# A nanobody against a bacterial putative addiction module antidote protein

The binder covers a largely helical surface in the N-terminal half of its target, a bacterial putative addiction module antidote protein. This surface runs from a hydrophobic patch to an acidic stretch around a short loop. All structures and binding outcomes here are computational predictions, and none has been checked by experiment.

Target sequence: MAKTYRTHEEATVEMFRKDPQLAADYLNSVLEDGDETDLMLALRTLSKAFGGVQEVARQADVNAHTLYRTLSEKGNPELKTLSAILKAMGMRLAIQPLSPQGQHQAHT

Starting nanobody: QLQLVESGGGLVQAGGSLRLSCTASGSPAIMGWFRQGPGKEREFVAVIDRFGIFTYYVDSVKGRFTISRDNAKNTLYLQMNSLKSEDTAVYYCAATLRYSLDFEYWGKGTRVTVSS

The predicted pose of the binder on its target:
Amino acid sequence: MAKTYRTHEEATVEMFRKDPQLAADYLNSVLEDGDETDLMLALRTLSKAFGGVQEVARQADVNAHTLYRTLSEKGNPELKTLSAILKAMGMRLAIQPLSPQGQHQAHT
Amino acid sequence: QLQLVESGGGLVQAGGSLRLSCTASGSPAIMGWFRQGPGKEREFVAVIDRFGIFTYYVDSVKGRFTISRDNAKNTLYLQMNSLKSEDTAVYYCAATLRYSLDFEYWGKGTRVTVSS
Repeated sequence: MAKTYRTHEEATVEMFRKDPQLAADYLNSVLEDGDETDLMLALRTLSKAFGGVQEVARQADVNAHTLYRTLSEKGNPELKTLSAILKAMGMRLAIQPLSPQGQHQAHT
Repeated sequence: QLQLVESGGGLVQAGGSLRLSCTASGSPAIMGWFRQGPGKEREFVAVIDRFGIFTYYVDSVKGRFTISRDNAKNTLYLQMNSLKSEDTAVYYCAATLRYSLDFEYWGKGTRVTVSS
């Protein structure tokens, strides 16, 4: 067993379980700033809070081996697969107009 | 290799304030603060993405600490107000280059001591 050290994974799970809107904020930050690789890695991170990749795969009706590959740097899911993964996490795709460039700034 | 250098630690009276800084040698997607008190495990404190869309604080510091970034300077901040003796720790800056919460890069830490 690890020492009395609280794992990063346990902190991540607790973070997203305490505030479901936080998961949406995380993914929206990725959609604003990142690329498709970032999105796959973010979904992999979130899967830990939703029972892990195997549980997400079960709920999304996707083969777990396939989902591991999909949630990697080189993953590129079809839209149906992405929608199913999000639904397994209690989320859905939503469409918004593009934001004007340069409007985001770090909060002090 | 991303490098992180913390500063701003020191001795402060309970109820006081300190501002920690962490300068990064690049532009990580997510940065955060962790701390390790005497004889304790390292624990999560706060996290922020590049644009502040995603932020989170551990309950024990909520309302007292504020995390922020200055992207022009590649610098992460932690404003610590209403400090308590329980906040005494070495504070570590952490980062990941991609949108993952598996923090890959760590600073050496800066010590904060809160005296009563």

Residues are numbered sequentially along each chain rather than by an antibody scheme, and belong to the binder unless assigned to the target. Each variant is made from, and compared with, the best design so far, called the incumbent.

## The binding loops and the middle of the site

I53A shortens a residue in the second binding loop, CDR2, that rests against target S29 and E32. Predicted binding is essentially unchanged, and the starting design remains the incumbent. The alanine only grazes target S29, which now forms a hydrogen bond with D49, so the isoleucine's bulk appears dispensable here.

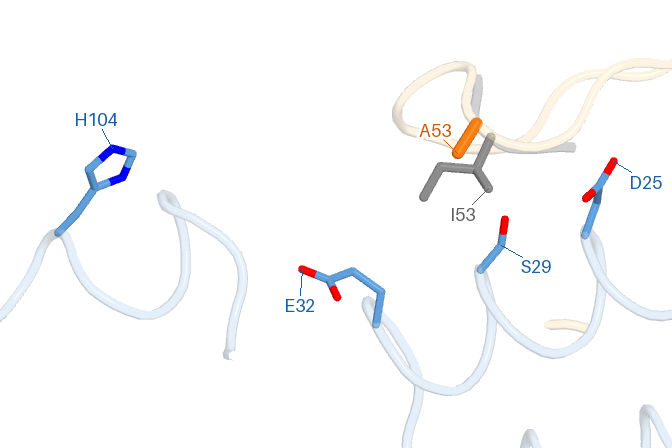
I53A is shown with target D25, S29, E32 and H104, with the old side chain in gray, the new one in orange and target residues in blue. Throughout, dashed lines are the polar contacts of just the one model drawn; the discussion ignores those that don't recur across predictions.

D49E/Y99Q alters CDR2 and CDR3 together. D49 touches target S29, while Y99 spreads across target S29, V30, D33, G34 and D38, with hydrogen bonds to target Y26, D33, D38 and A42. The variant is predicted to bind worse. Q99 retains only target V30, D33 and D38, and E49 brings its negative charge close to target D33. Lost aromatic packing, repulsion or both could be responsible.

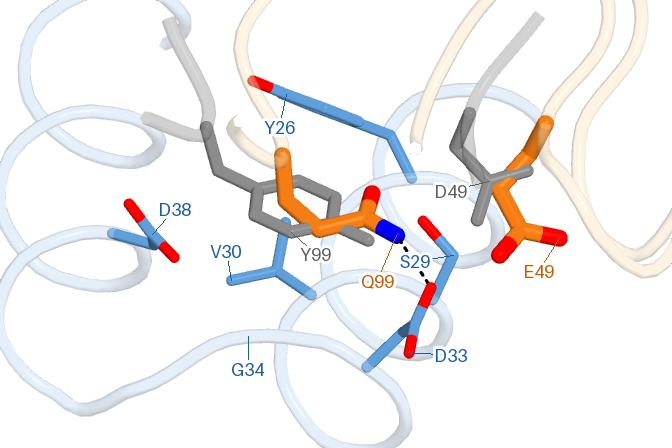
D49E and Y99Q are shown among target Y26, S29, V30, D33, G34 and D38.

P28A replaces a CDR1 proline that has no lasting contact with the target. It comes out ahead in the prediction and is carried forward. The alanine makes no lasting contact either, although F44 now reaches target A11 and I53 reaches target N28. Freeing the backbone from the proline ring may help the loop settle, but no direct contact explains the gain.

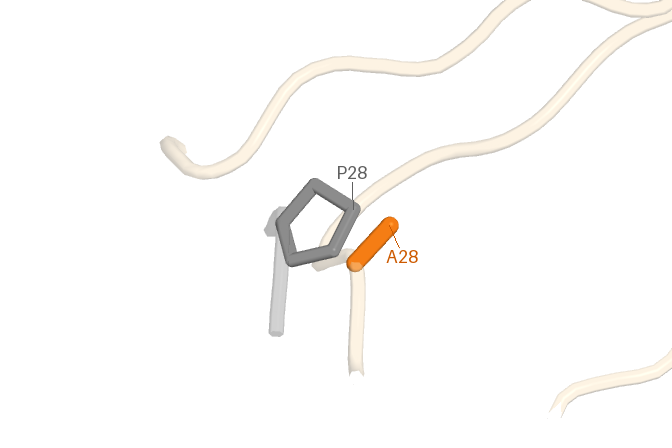
P28A is shown with no target residue near enough to draw.

I53V trims a side chain that now lies against target N28, S29 and E32. The edit is expected to reduce affinity. Valine keeps only target S29, but since alanine was tolerated before P28A, lost packing alone is an incomplete explanation.

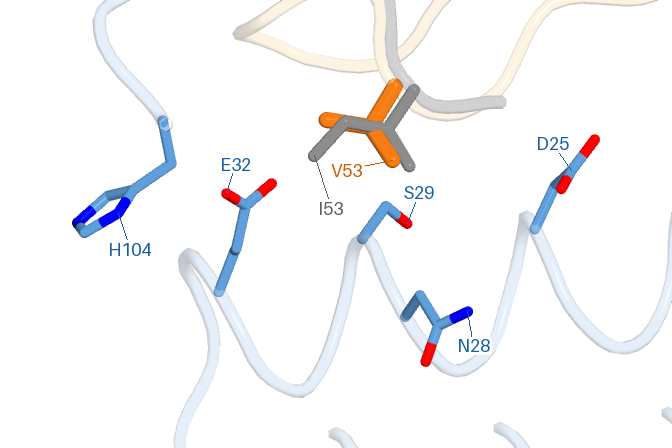
I53V is shown beside target D25, N28, S29, E32 and H104.

## The hydrophobic patch and the CDR2 face

L101H changes a CDR3 leucine that sits against target T12 and F16 and has a backbone hydrogen bond with target H8. It is predicted to weaken binding greatly, and no reliable binding arrangement emerges. A polar imidazole is probably a poor substitute for leucine on this nonpolar surface.

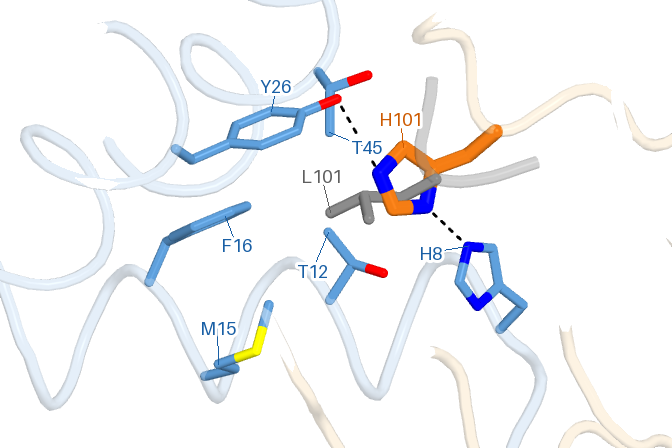
L101H is shown with target H8, T12, M15, F16, Y26 and T45.

D49G/Y56F removes the side chain touching target S29 and takes the hydroxyl from a ring lying on target M15 and L22. The pair comes out behind in the prediction. F56 keeps the same partners, whereas G49 loses contact and I53 withdraws from target N28 and E32. Glycine may loosen CDR2, although the effects of the edits cannot be separated.

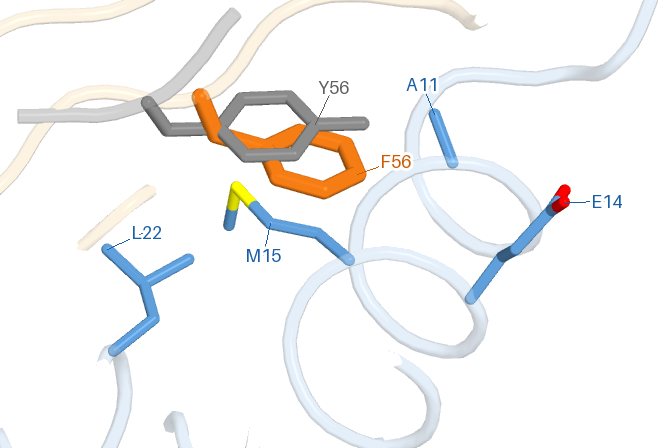
Y56F is shown with target A11, E14, M15 and L22.

F51Y/L101H adds a hydroxyl to a CDR2 ring touching target D33 and H104, and again replaces the leucine beside target T12 and F16. The variant is predicted to bind far worse, and cannot be placed on the target with confidence. L101H alone has the same effect, so little can be learned about F51Y.

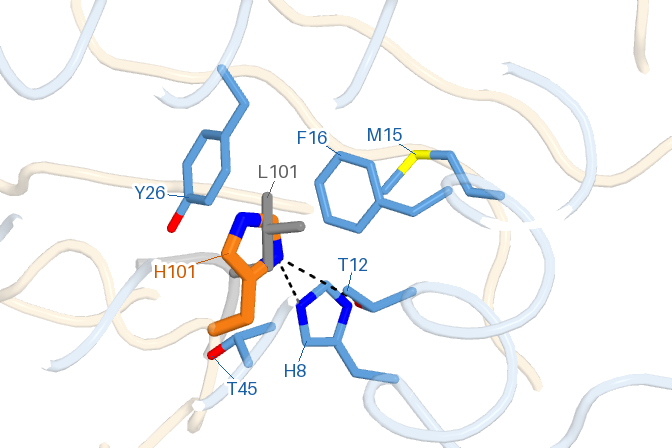
The L101H edit of this pair is shown with target H8, T12, M15, F16, Y26 and T45.

F51L exchanges that same ring, next to target D33 and H104, for a smaller aliphatic side chain. The edit is predicted to strengthen binding and joins P28A in the incumbent. L51 lies against target E32 and D33, D49 gains a hydrogen bond to target S29, and R98 and Y99 add packing against target L41 and Y26, respectively. Leucine may fit the end of this target helix more easily, letting both loops settle.

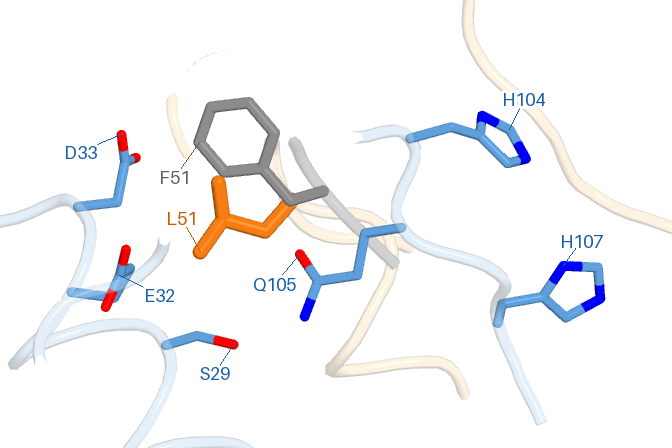
F51L is shown with target S29, E32, D33, H104, Q105 and H107.

F54L/F103W shrinks a CDR2 residue covering target M15, F16, L22 and Y26, and enlarges a CDR3 residue that has no persistent contact in the incumbent. The pair is expected to enhance affinity, and both edits are kept. L54 holds the patch except for target F16, while W103 lies against target H8 and T12 and forms a hydrogen bond with the latter. Framework residues R42 and V47 reach target H8 and M15, respectively, although salt bridges to target K18 and K48 disappear. The indole's broad face and NH donor offer a plausible reason for the gain, but neither edit is made alone.

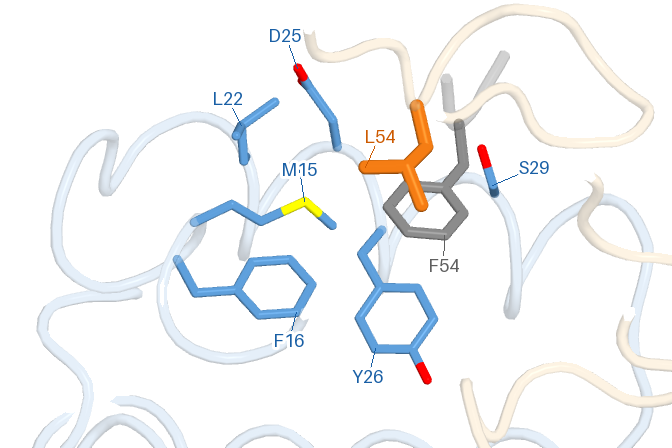
F54L is shown with target M15, F16, L22, D25, Y26 and S29.

## The acidic loop and the helices beside it

R98N replaces a CDR3 arginine that forms salt bridges with target D35 and D38 and leans on target T37. The variant is predicted to bind worse. Asparagine merely brushes target D38 and L41, and Y99 loses its backbone hydrogen bond with target D38. A short, neutral amide presumably lacks the reach and charge to engage these aspartates.

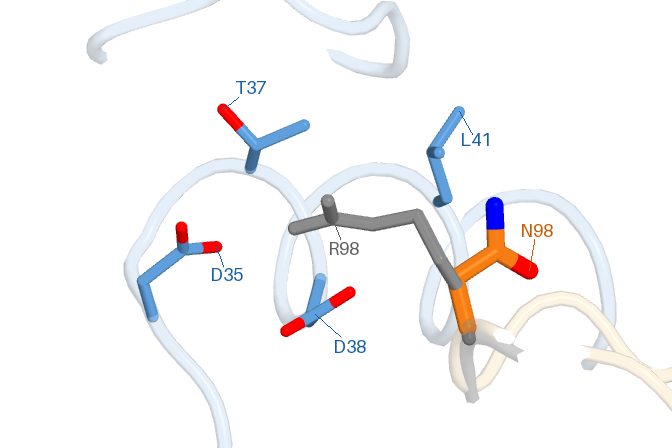
R98N is shown with target D35, T37, D38 and L41.

D49H puts a ring in place of the aspartate that forms a hydrogen bond with target S29. It falls far behind in the prediction. Histidine keeps that bond and adds contact with target Y26, but the binder shifts, and L51 and I53 lose target S29 and D25, respectively. The ring may be too bulky for the existing arrangement.

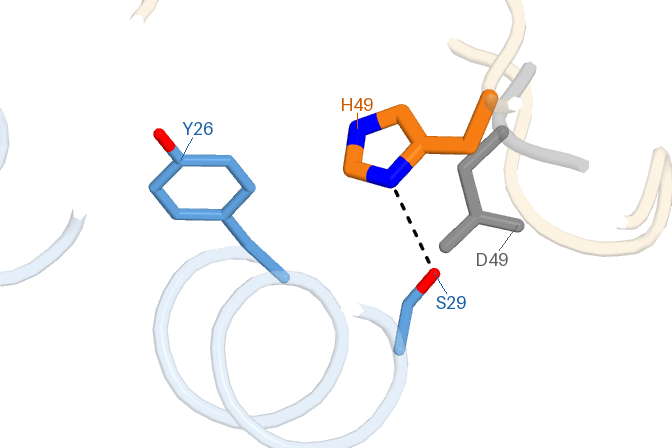
D49H is shown beside target Y26 and S29.

I30Y enlarges a CDR1 residue that only skims target Y26. The edit is expected to reduce affinity sharply. Tyrosine rests against target Y26 and forms a hydrogen bond with target S29, yet the binder moves and framework contacts with target H8 and M15 are lost. The local gain seems to come at the expense of the wider fit.

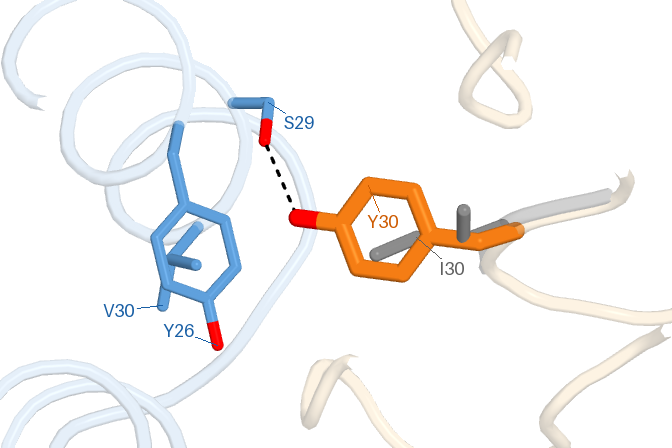
I30Y is shown with target Y26, S29 and V30.

L51D/Y99T changes the leucine on target S29, E32 and D33, along with the tyrosine spanning target Y26, S29, V30, D33 and D38. Predicted binding is much weaker, with no dependable model of the complex. Aspartate probably repels the nearby acids, and threonine is unlikely to cover the tyrosine's footprint, but their shares of the loss are unknown.

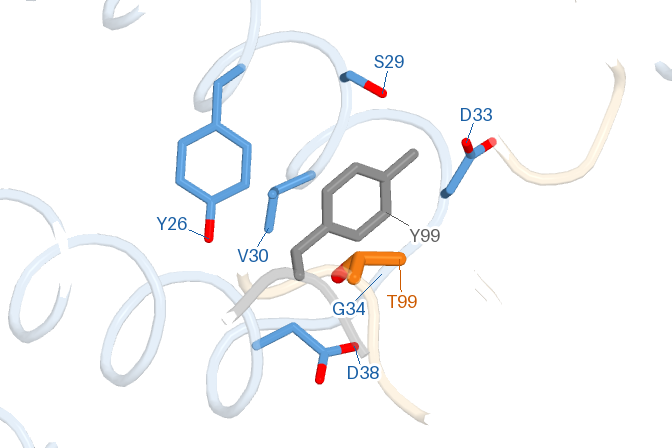
Y99T is shown among target Y26, S29, V30, D33, G34 and D38.

## The hydrophobic patch and the flanks of the site

L54Y places a phenol where leucine meets target M15, L22 and Y26. The variant is predicted to bind far worse. Tyrosine trades target M15 for target F16, the binder is displaced, and W103 loses its hydrogen bond to target T12. Because earlier incumbents accommodate phenylalanine here, the hydroxyl may be the difficulty, or a ring may fit poorly once W103 is present.

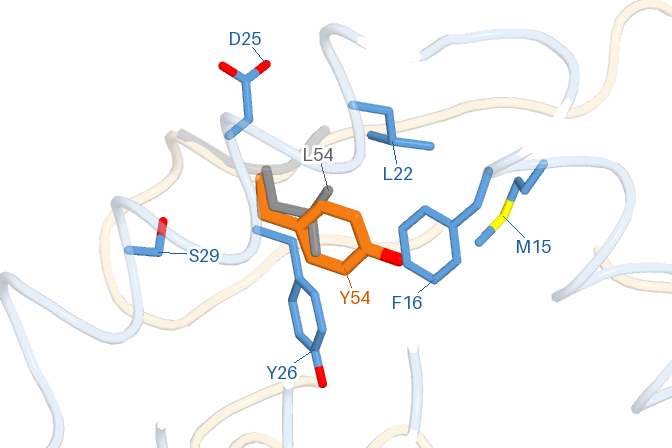
L54Y is shown with target M15, F16, L22, D25, Y26 and S29.

R98L substitutes a hydrophobic side chain for the arginine paired with target D35 and D38. It is predicted to weaken binding greatly. Leucine forms no salt bridge and makes only glancing contact with target D38 and L41. Together with R98N, this suggests that the position needs a long, positively charged side chain.

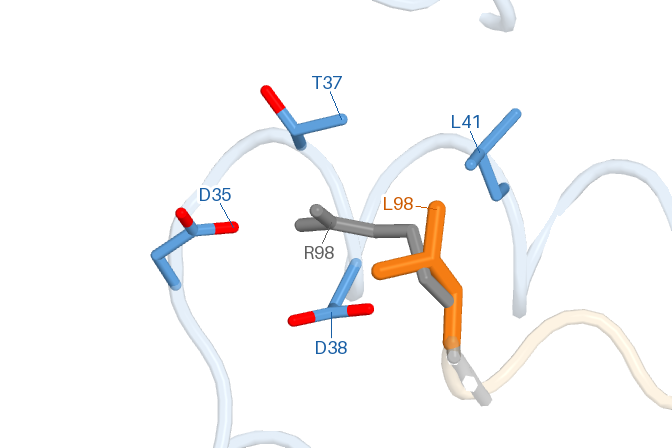
R98L is shown with target D35, T37, D38 and L41.

W103L removes the indole that covers target H8 and T12 and forms a hydrogen bond with the threonine. The variant comes out far behind in the prediction. Leucine touches only target H8, and the binder shifts, taking R42 and W106 away from that histidine. Tryptophan thus appears to anchor this end of the interface.

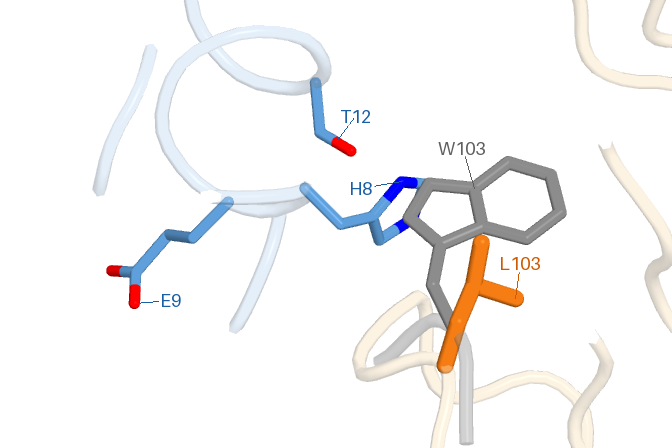
W103L is shown with target H8, E9 and T12.

## The interface as a whole

The best design carries P28A/F51L/F54L/F103W. It is predicted to bind far better than the starting nanobody, although confidence in its modelled interface is only moderate.

Final sequence: QLQLVESGGGLVQAGGSLRLSCTASGSAAIMGWFRQGPGKEREFVAVIDRLGILTYYVDSVKGRFTISRDNAKNTLYLQMNSLKSEDTAVYYCAATLRYSLDWEYWGKGTRVTVSS

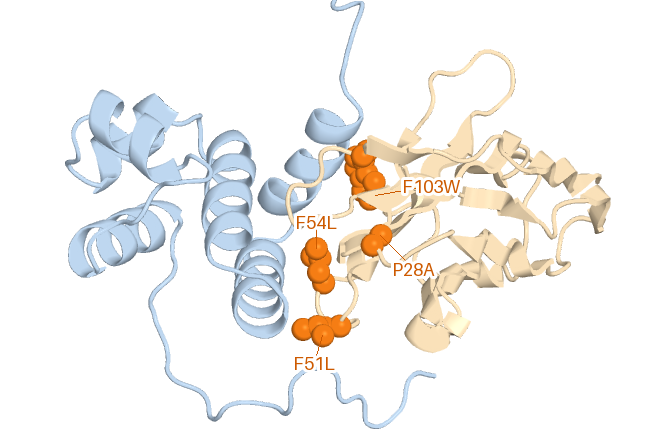
The whole final complex is shown with the target in pale blue, the binder in pale orange and side chains that differ from the start as orange spheres.

The predictions favor a binder anchored at both ends of the site. At the acidic end, they favor arginine at 98 to pair with target D35 and D38, and probably tyrosine at 99, though it is replaced only alongside other edits. Nearby, they prefer a compact aspartate at 49 facing target S29, and leucine over phenylalanine at 51. The hydrophobic patch around target M15, F16, L22 and Y26 is suited by leucines at 54 and 101, while tryptophan at 103 covers target H8 and T12. Away from the contacts, alanine is preferred to proline at 28.

The predictions disfavor neutral replacements at 98, histidine at 101, tyrosine at 54, leucine at 103 and valine at 53. They also disfavor rings at 30 and 49, which add local contacts but move the binder out of its wider fit.